Scientist: Our target, a phosphohistidine phosphatase from unclassified Bacteroidota, presents a distinctive histidine with arginines nearby. Facing it is a 74-residue minibinder.

Target: MKNIYLVRHAKAEPQDYNISDFDRKLIDIGILRSKKVFEKLKSKNPKIDLVISSSAIRTIMTTEIFIKTFKYDKKNVMYKKELYNSEIEDIFEIFKEINNNVNNILLVGHNPAITNLAKLYSNNASIIMKTSDLVSVKILTENWIDVNKSNTSFDFDIIAKEI

Starting binder: MSEEEKALERFKIVYGSALKDFQKFVIETAKQGLSNPSMTSAQVEKEFAFALKQFVRKLRYFVEGERGEIDPPD

Colleague: That is target His9, which meets the binder's tail while two binder helices cover neighbouring surface. All structures and binding effects here are computed, not measured. Changed residues are always the binder's, and their contact partners the target's.

Scientist: What do p.Ile13Ser and p.Asp74Gln do?

Colleague: Ile13 rests against target Gln15 and Asp16. Asp74 forms a salt bridge with Arg8 and contacts His9, Arg24, Arg58, His110 and Asn111. The pair is predicted to weaken binding. Ser13 only grazes the target, and Gln74 makes just a backbone hydrogen bond to His9. Losing an acid beside arginines probably costs something, as may the smaller side chain at 13.

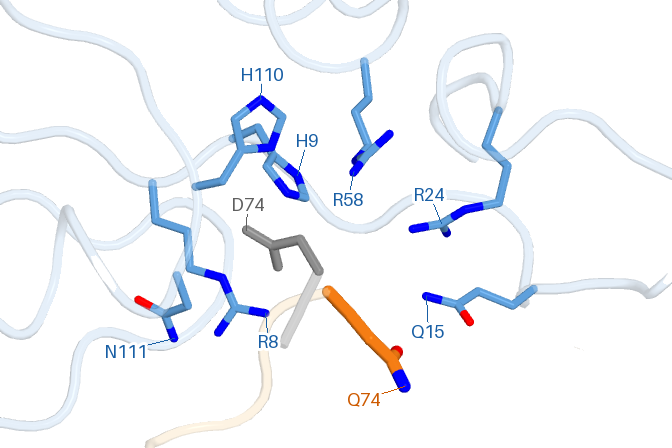
Around p.Asp74Gln, the old side chain is gray, the new one orange, and target residues including Arg8, His9 and His110 blue. In every panel, a dashed line is a polar contact in that particular model; some don't hold up in repeat predictions, and the text doesn't count them.

Scientist: And p.Lys12Tyr with p.Tyr61Ile?

Colleague: Lys12 brushes target Tyr17, while Tyr61 lies against Asn85 and Pro112 and hydrogen-bonds to the Ser86 backbone. Predicted binding is about unchanged. Tyr12 remains peripheral and Ile61 retains only Pro112, suggesting that the hydrogen bond is dispensable.

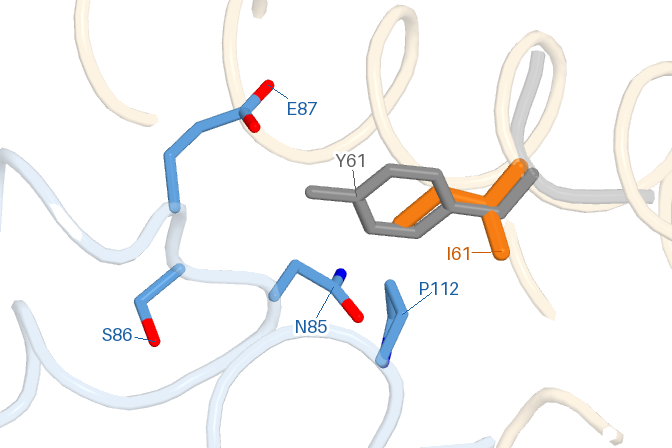
The change p.Tyr61Ile appears with target Asn85, Ser86 and Pro112.

Scientist: What about p.Phe25Glu and p.Tyr61Phe?

Colleague: Phe25 sits against target Phe22 and Tyr84, and Tyr61 again reaches Ser86. This design scores level with the incumbent, our best so far. Glu25 has no stable partner, but Phe61 meets Asn85, Glu87 and Pro112, and binder Lys58 settles against Asn85. Gains may offset losses.

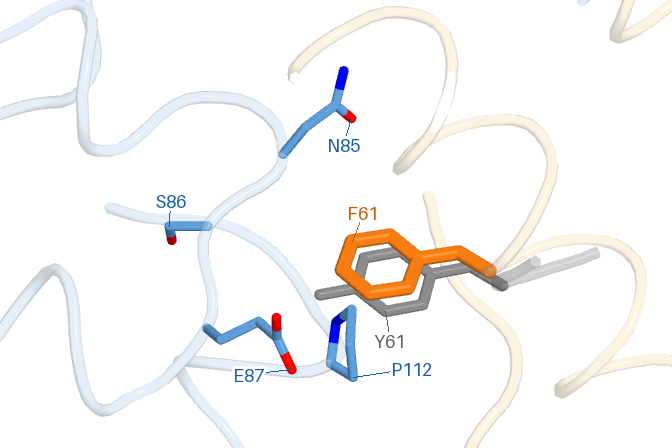
Target Asn85, Glu87 and Pro112 surround p.Tyr61Phe.

Scientist: How do p.Val14Asp and p.Lys58Glu fare?

Colleague: Val14 skims target Gln15. Lys58 pairs with target Asp21 and hydrogen-bonds to Asn85, though close to target Arg58. The predicted effect is negative. Both new acids bond to Gln15, but Glu58 faces the like charge of target Asp21, and binder Gln54 loses its Asn85 bond. Repulsion plausibly outweighs the gains.

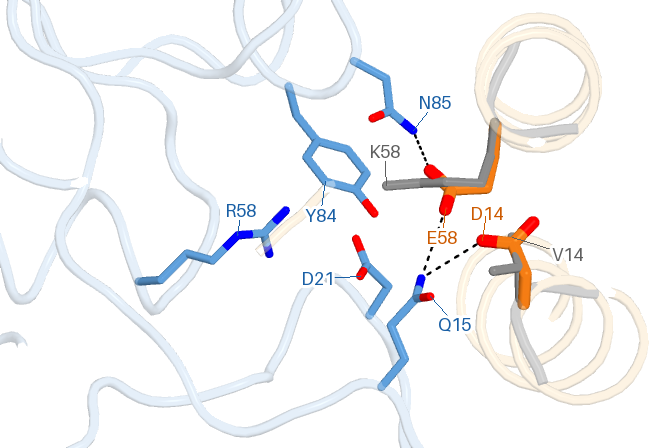
Both p.Val14Asp and p.Lys58Glu appear with target Gln15, Asp21 and Asn85.

Scientist: Suppose we take p.Gln54Tyr and p.Arg57Phe?

Colleague: Gln54 hydrogen-bonds to target Asn85 and the Tyr84 backbone. Arg57 bonds to the Asn85 backbone and forms salt bridges with Glu87 and Asp90. The design scores far below the incumbent. The rings make contact, and Tyr54 bonds to the Lys81 backbone, but those original polar links vanish and binder Tyr61 and Ile70 lose contacts too. Stripping so much from one loop may explain the drop.

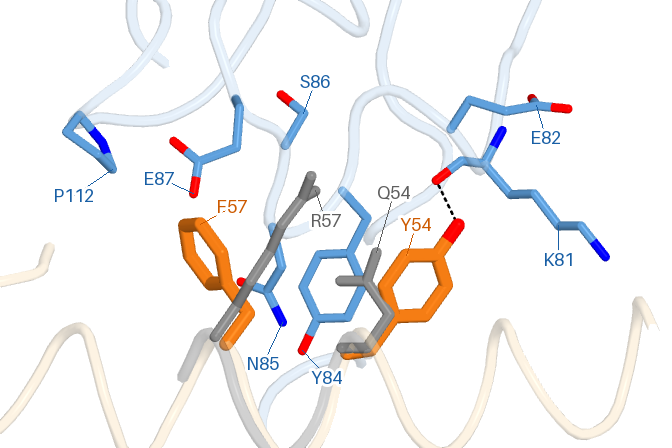
Target Lys81, Tyr84, Asn85 and Glu87 accompany p.Gln54Tyr and p.Arg57Phe.

Scientist: What happens with p.Lys53Glu and p.Ile70Lys?

Colleague: Lys53 just reaches target Asp90, and Ile70 leans on Pro112. These changes are expected to hurt. Neither replacement holds a contact, binder Arg57 loses its Glu87 bridge, and binder Asp71 leaves Ile128. An acid near Asp90 and a charge near nonpolar Pro112 are both plausible causes.

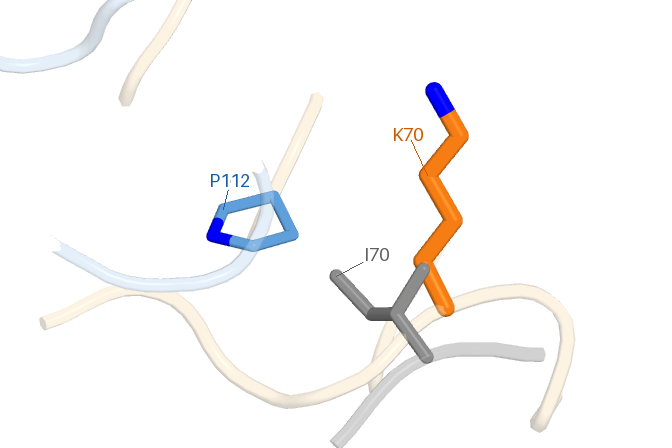
The change p.Ile70Lys is shown with target Pro112.

Scientist: And p.Arg57Gln with p.Tyr61Val?

Colleague: Arg57 bridges to target Glu87 and Asp90, while Tyr61 spans Asn85, Ser86 and Pro112. Binding is predicted to weaken. Gln57 hardly engages and Val61 keeps only Pro112, so the cost may come from both positions releasing Asn85 together.

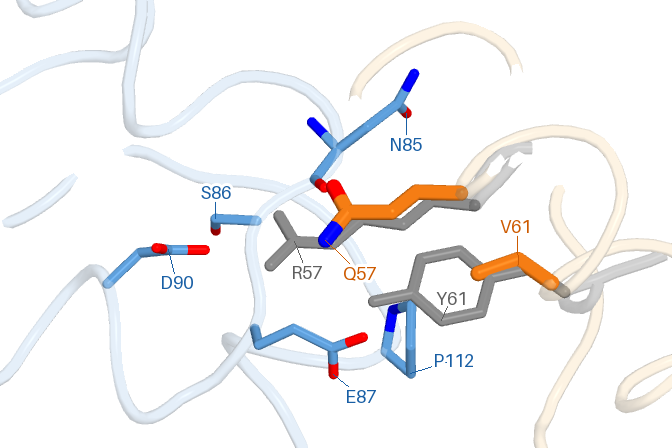
Here p.Arg57Gln and p.Tyr61Val appear with target Asn85, Glu87, Asp90 and Pro112.

Scientist: What of p.Arg57Phe with p.Lys58Leu?

Colleague: The old residues supply salt bridges to target Glu87, Asp90 and Asp21. The predicted effect is roughly neutral, so the starting design stays. Phe57 lies against Asn85 and Pro112, and Leu58 against target Asp21 and Asn85, perhaps replacing charge pairing with packing. Phe57 can evidently be tolerated, which casts suspicion on Tyr54 in the earlier pairing without isolating it.

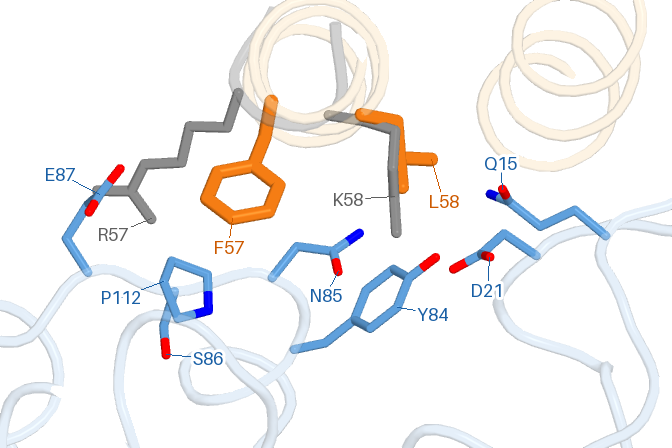
Target Asp21, Asn85 and Pro112 frame p.Arg57Phe and p.Lys58Leu.

Scientist: How about p.Lys20Leu and p.Arg57Asn?

Colleague: Lys20 lies along target Asn18, Ile19 and Ser20, and Arg57 holds Asn85, Glu87 and Asp90. This design scores above the incumbent and replaces it. Leu20 covers the same stretch, and binder Ser17 gains a backbone-to-backbone hydrogen bond with target Tyr17. Asn57 gives up the salt bridges but keeps the Asn85 backbone bond. Leucine may seat the helix better, though neither change is isolated.

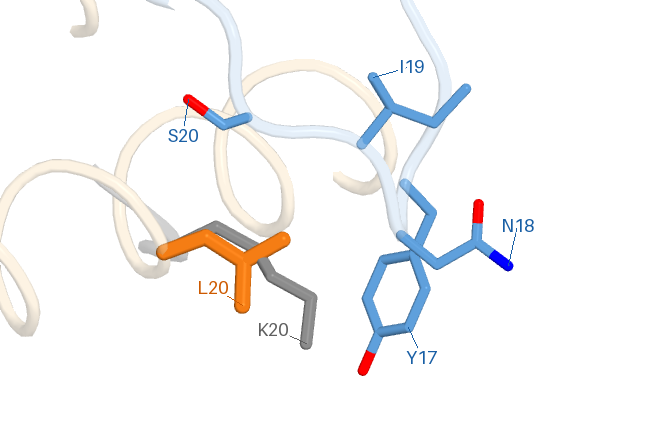
The change p.Lys20Leu appears beside target Tyr17, Asn18, Ile19 and Ser20.

Scientist: From there, what do p.Ser17Gly and p.Phe50Leu do?

Colleague: Ser17 bonds to the target backbone at Tyr17, Ile19 and Asp21, while Phe50 touches Lys81 and Glu82. The pair is predicted to strengthen binding, and both carry forward. Gly17 keeps only the Tyr17 bond, and Leu50 only Glu82. However, binder Phe25 now reaches Lys81, and binder Gln54 and Lys58 gain hydrogen bonds to Asn85 and Gln15, respectively. Smaller residues may let their neighbours settle closer.

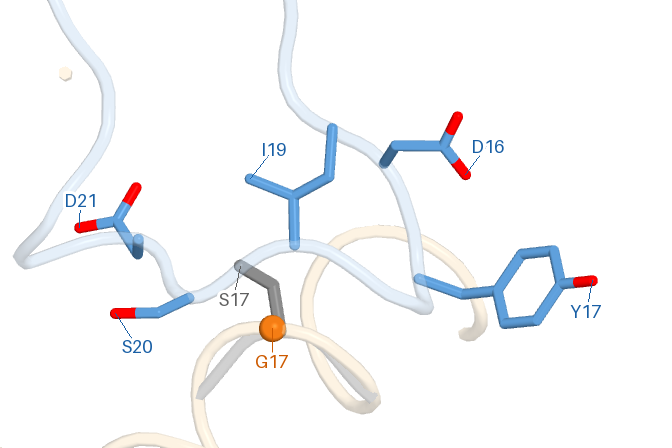
Target Tyr17, Ile19 and Asp21 are drawn around p.Ser17Gly.

Scientist: And p.Gln54Met with p.Tyr61Trp?

Colleague: Gln54 now hydrogen-bonds to the backbones of target Lys81 and Tyr84, and Tyr61 contacts Ser86 and Pro112. The predicted effect is negative. Both replacements nestle against the target, but their side chains make none of the former hydrogen bonds. Since position 61 has shed its bond before without evident cost, I suspect the missing glutamine amide or tryptophan's bulk.

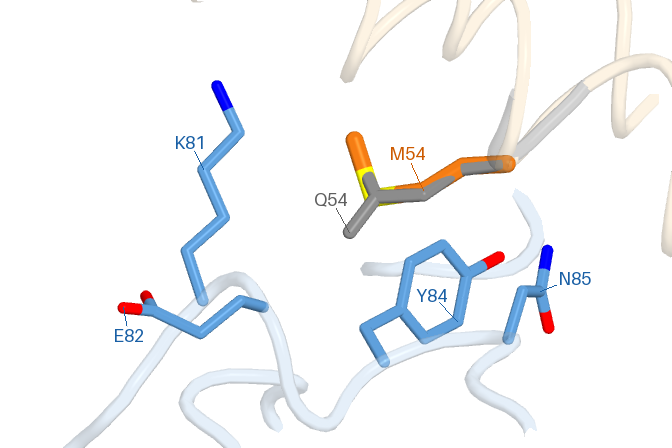
The change p.Gln54Met appears with target Lys81, Tyr84 and Asn85.

Scientist: What follows from p.Leu20Glu and p.Phe25Ile?

Colleague: Leu20 covers target Asn18 through Ser20, and Phe25 meets Phe22, Lys81 and Tyr84. Together the changes are expected to hurt. Glu20 retains only Ser20, Ile25 finds no lasting partner, and binder Gly17 loses its Tyr17 bond. Reduced packing along the first helix is the likely cause.

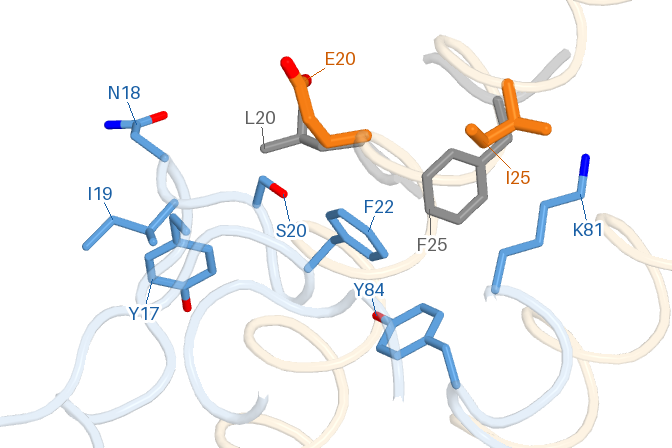
Target Ser20, Phe22 and Tyr84 accompany p.Leu20Glu and p.Phe25Ile.

Scientist: What about p.Arg60Pro and p.Ile70Leu?

Colleague: Arg60 forms a salt bridge with target Glu87, and Ile70 rests on Pro112. Binding is predicted to weaken sharply. Both contacts disappear, the binder shifts position, and its Leu20, Lys58 and Tyr61 lose interactions. Proline lacks the backbone hydrogen a helix needs and may distort the second helix, although Leu70 could contribute.

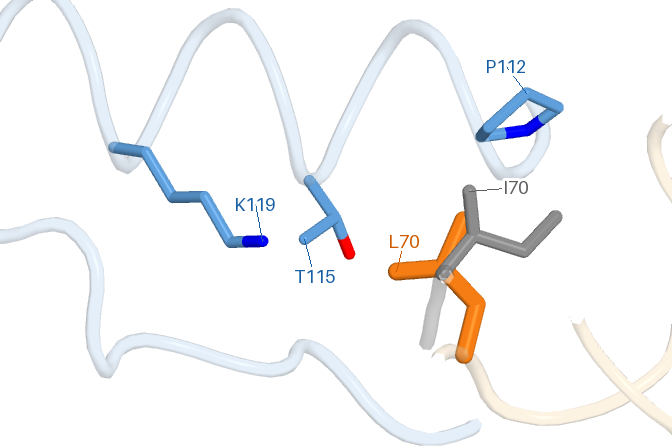
With the old binder overlaid on the new pose, p.Ile70Leu appears with target Pro112, Thr115 and Lys119.

Scientist: How do p.Asn57Asp and p.Lys58Arg compare?

Colleague: Asn57 bonds to target Glu87 and the Asn85 backbone, while Lys58 engages target Gln15, Asp21 and Asn85. The design scores below the incumbent. The new arginine preserves those partners, but Asp57 loses its bonds and puts negative charge beside Glu87, making it the likelier cause.

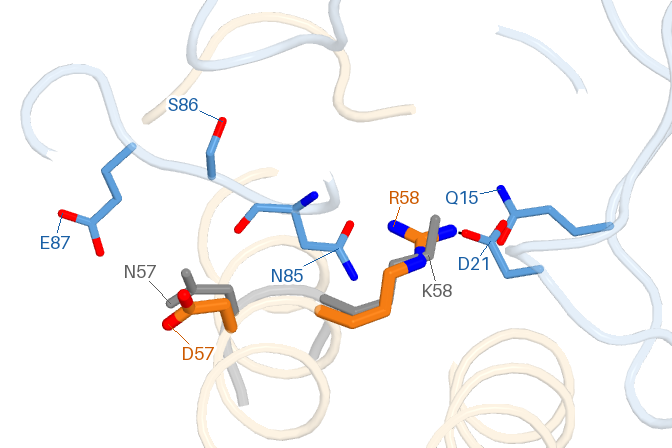
Target Gln15, Asp21, Asn85 and Glu87 surround p.Asn57Asp and p.Lys58Arg.

Scientist: And p.Leu20Tyr with p.Asp74Tyr?

Colleague: Leu20 lines target Asn18 through Ser20, and Asp74 ties into Arg8, His9, His110 and their neighbours. This pair is expected to hurt. Tyr20 contacts only Ser20, binder Gly17 loses its Tyr17 bond, and Tyr74 merely brushes Arg8 and Gln15. The rings probably fit poorly, and tyrosine cannot replace the acid's charge.

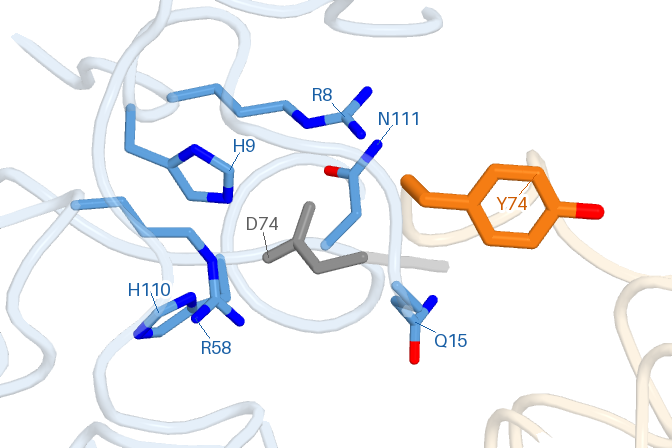
The change p.Asp74Tyr is drawn with target Arg8, His9, Gln15 and His110.

Scientist: What do p.Gly16Val and p.Gln54Leu do?

Colleague: Gly16 grazes target Tyr17, and Gln54 bonds to the Lys81 and Tyr84 backbones. The predicted effect is negative. Leu54 still touches both but cannot make those bonds. Val16 skims Asn18, while binder Gly17 loses its bond to Tyr17, and binder Lys58 and Asp74 theirs to Gln15. Either the lost amide or added bulk at 16 could be responsible.

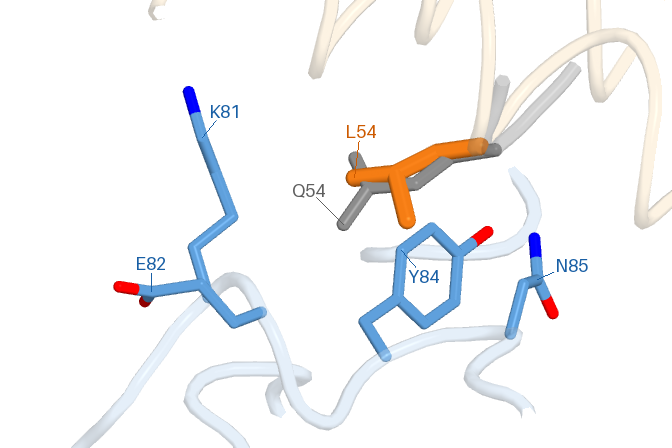
Target Lys81, Tyr84 and Asn85 frame p.Gln54Leu.

Scientist: Which design is best overall?

Colleague: The one carrying p.Ser17Gly, p.Lys20Leu, p.Phe50Leu and p.Arg57Asn, whose predicted binding is far better than the starting design's.

Final binder: MSEEEKALERFKIVYGGALLDFQKFVIETAKQGLSNPSMTSAQVEKEFALALKQFVNKLRYFVEGERGEIDPPD

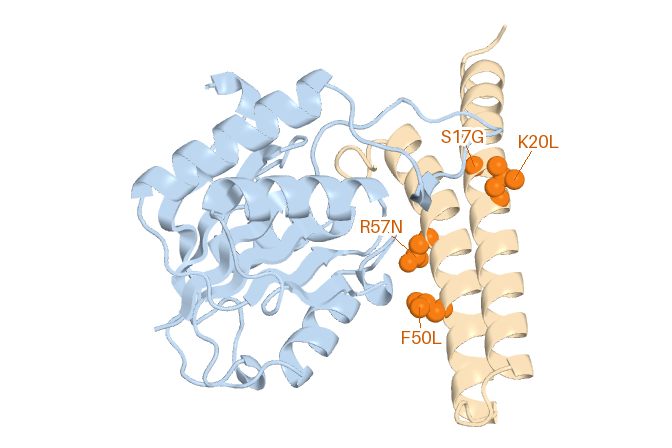
The final complex shows the target in pale blue, the binder in pale orange, and side chains differing from the start as orange spheres.

Scientist: So what does this target want from a binder?

Colleague: The changes come in pairs, so individual preferences are inferences. On the binder's first helix, the predictions favor glycine at 17 and leucine at 20 against the target loop from Tyr17 to Ser20. Binder Phe25 suits target Phe22 and Tyr84, though one design tolerates its loss. Binder Asp21 and Lys24 also make polar contacts, but are never varied.

On the second helix, they favor leucine at 50 and amides, Gln54 and Asn57, that hydrogen-bond to the target backbone around Tyr84 and Asn85. Binder Lys58 and Arg60 complement target Asp21 and Glu87, although leucine at 58 can be tolerated. Position 61 accepts tyrosine, phenylalanine or isoleucine against target Pro112. In the tail, they favor Ile70 on that same proline and Asp74 beside target Arg8 and His9.

The predictions argue against acids facing target Asp21, Glu87 or Asp90, proline within the second helix, tyrosine at binder positions 20 and 74, and trading the hydrogen bonds of binder Gln54 for nonpolar bulk.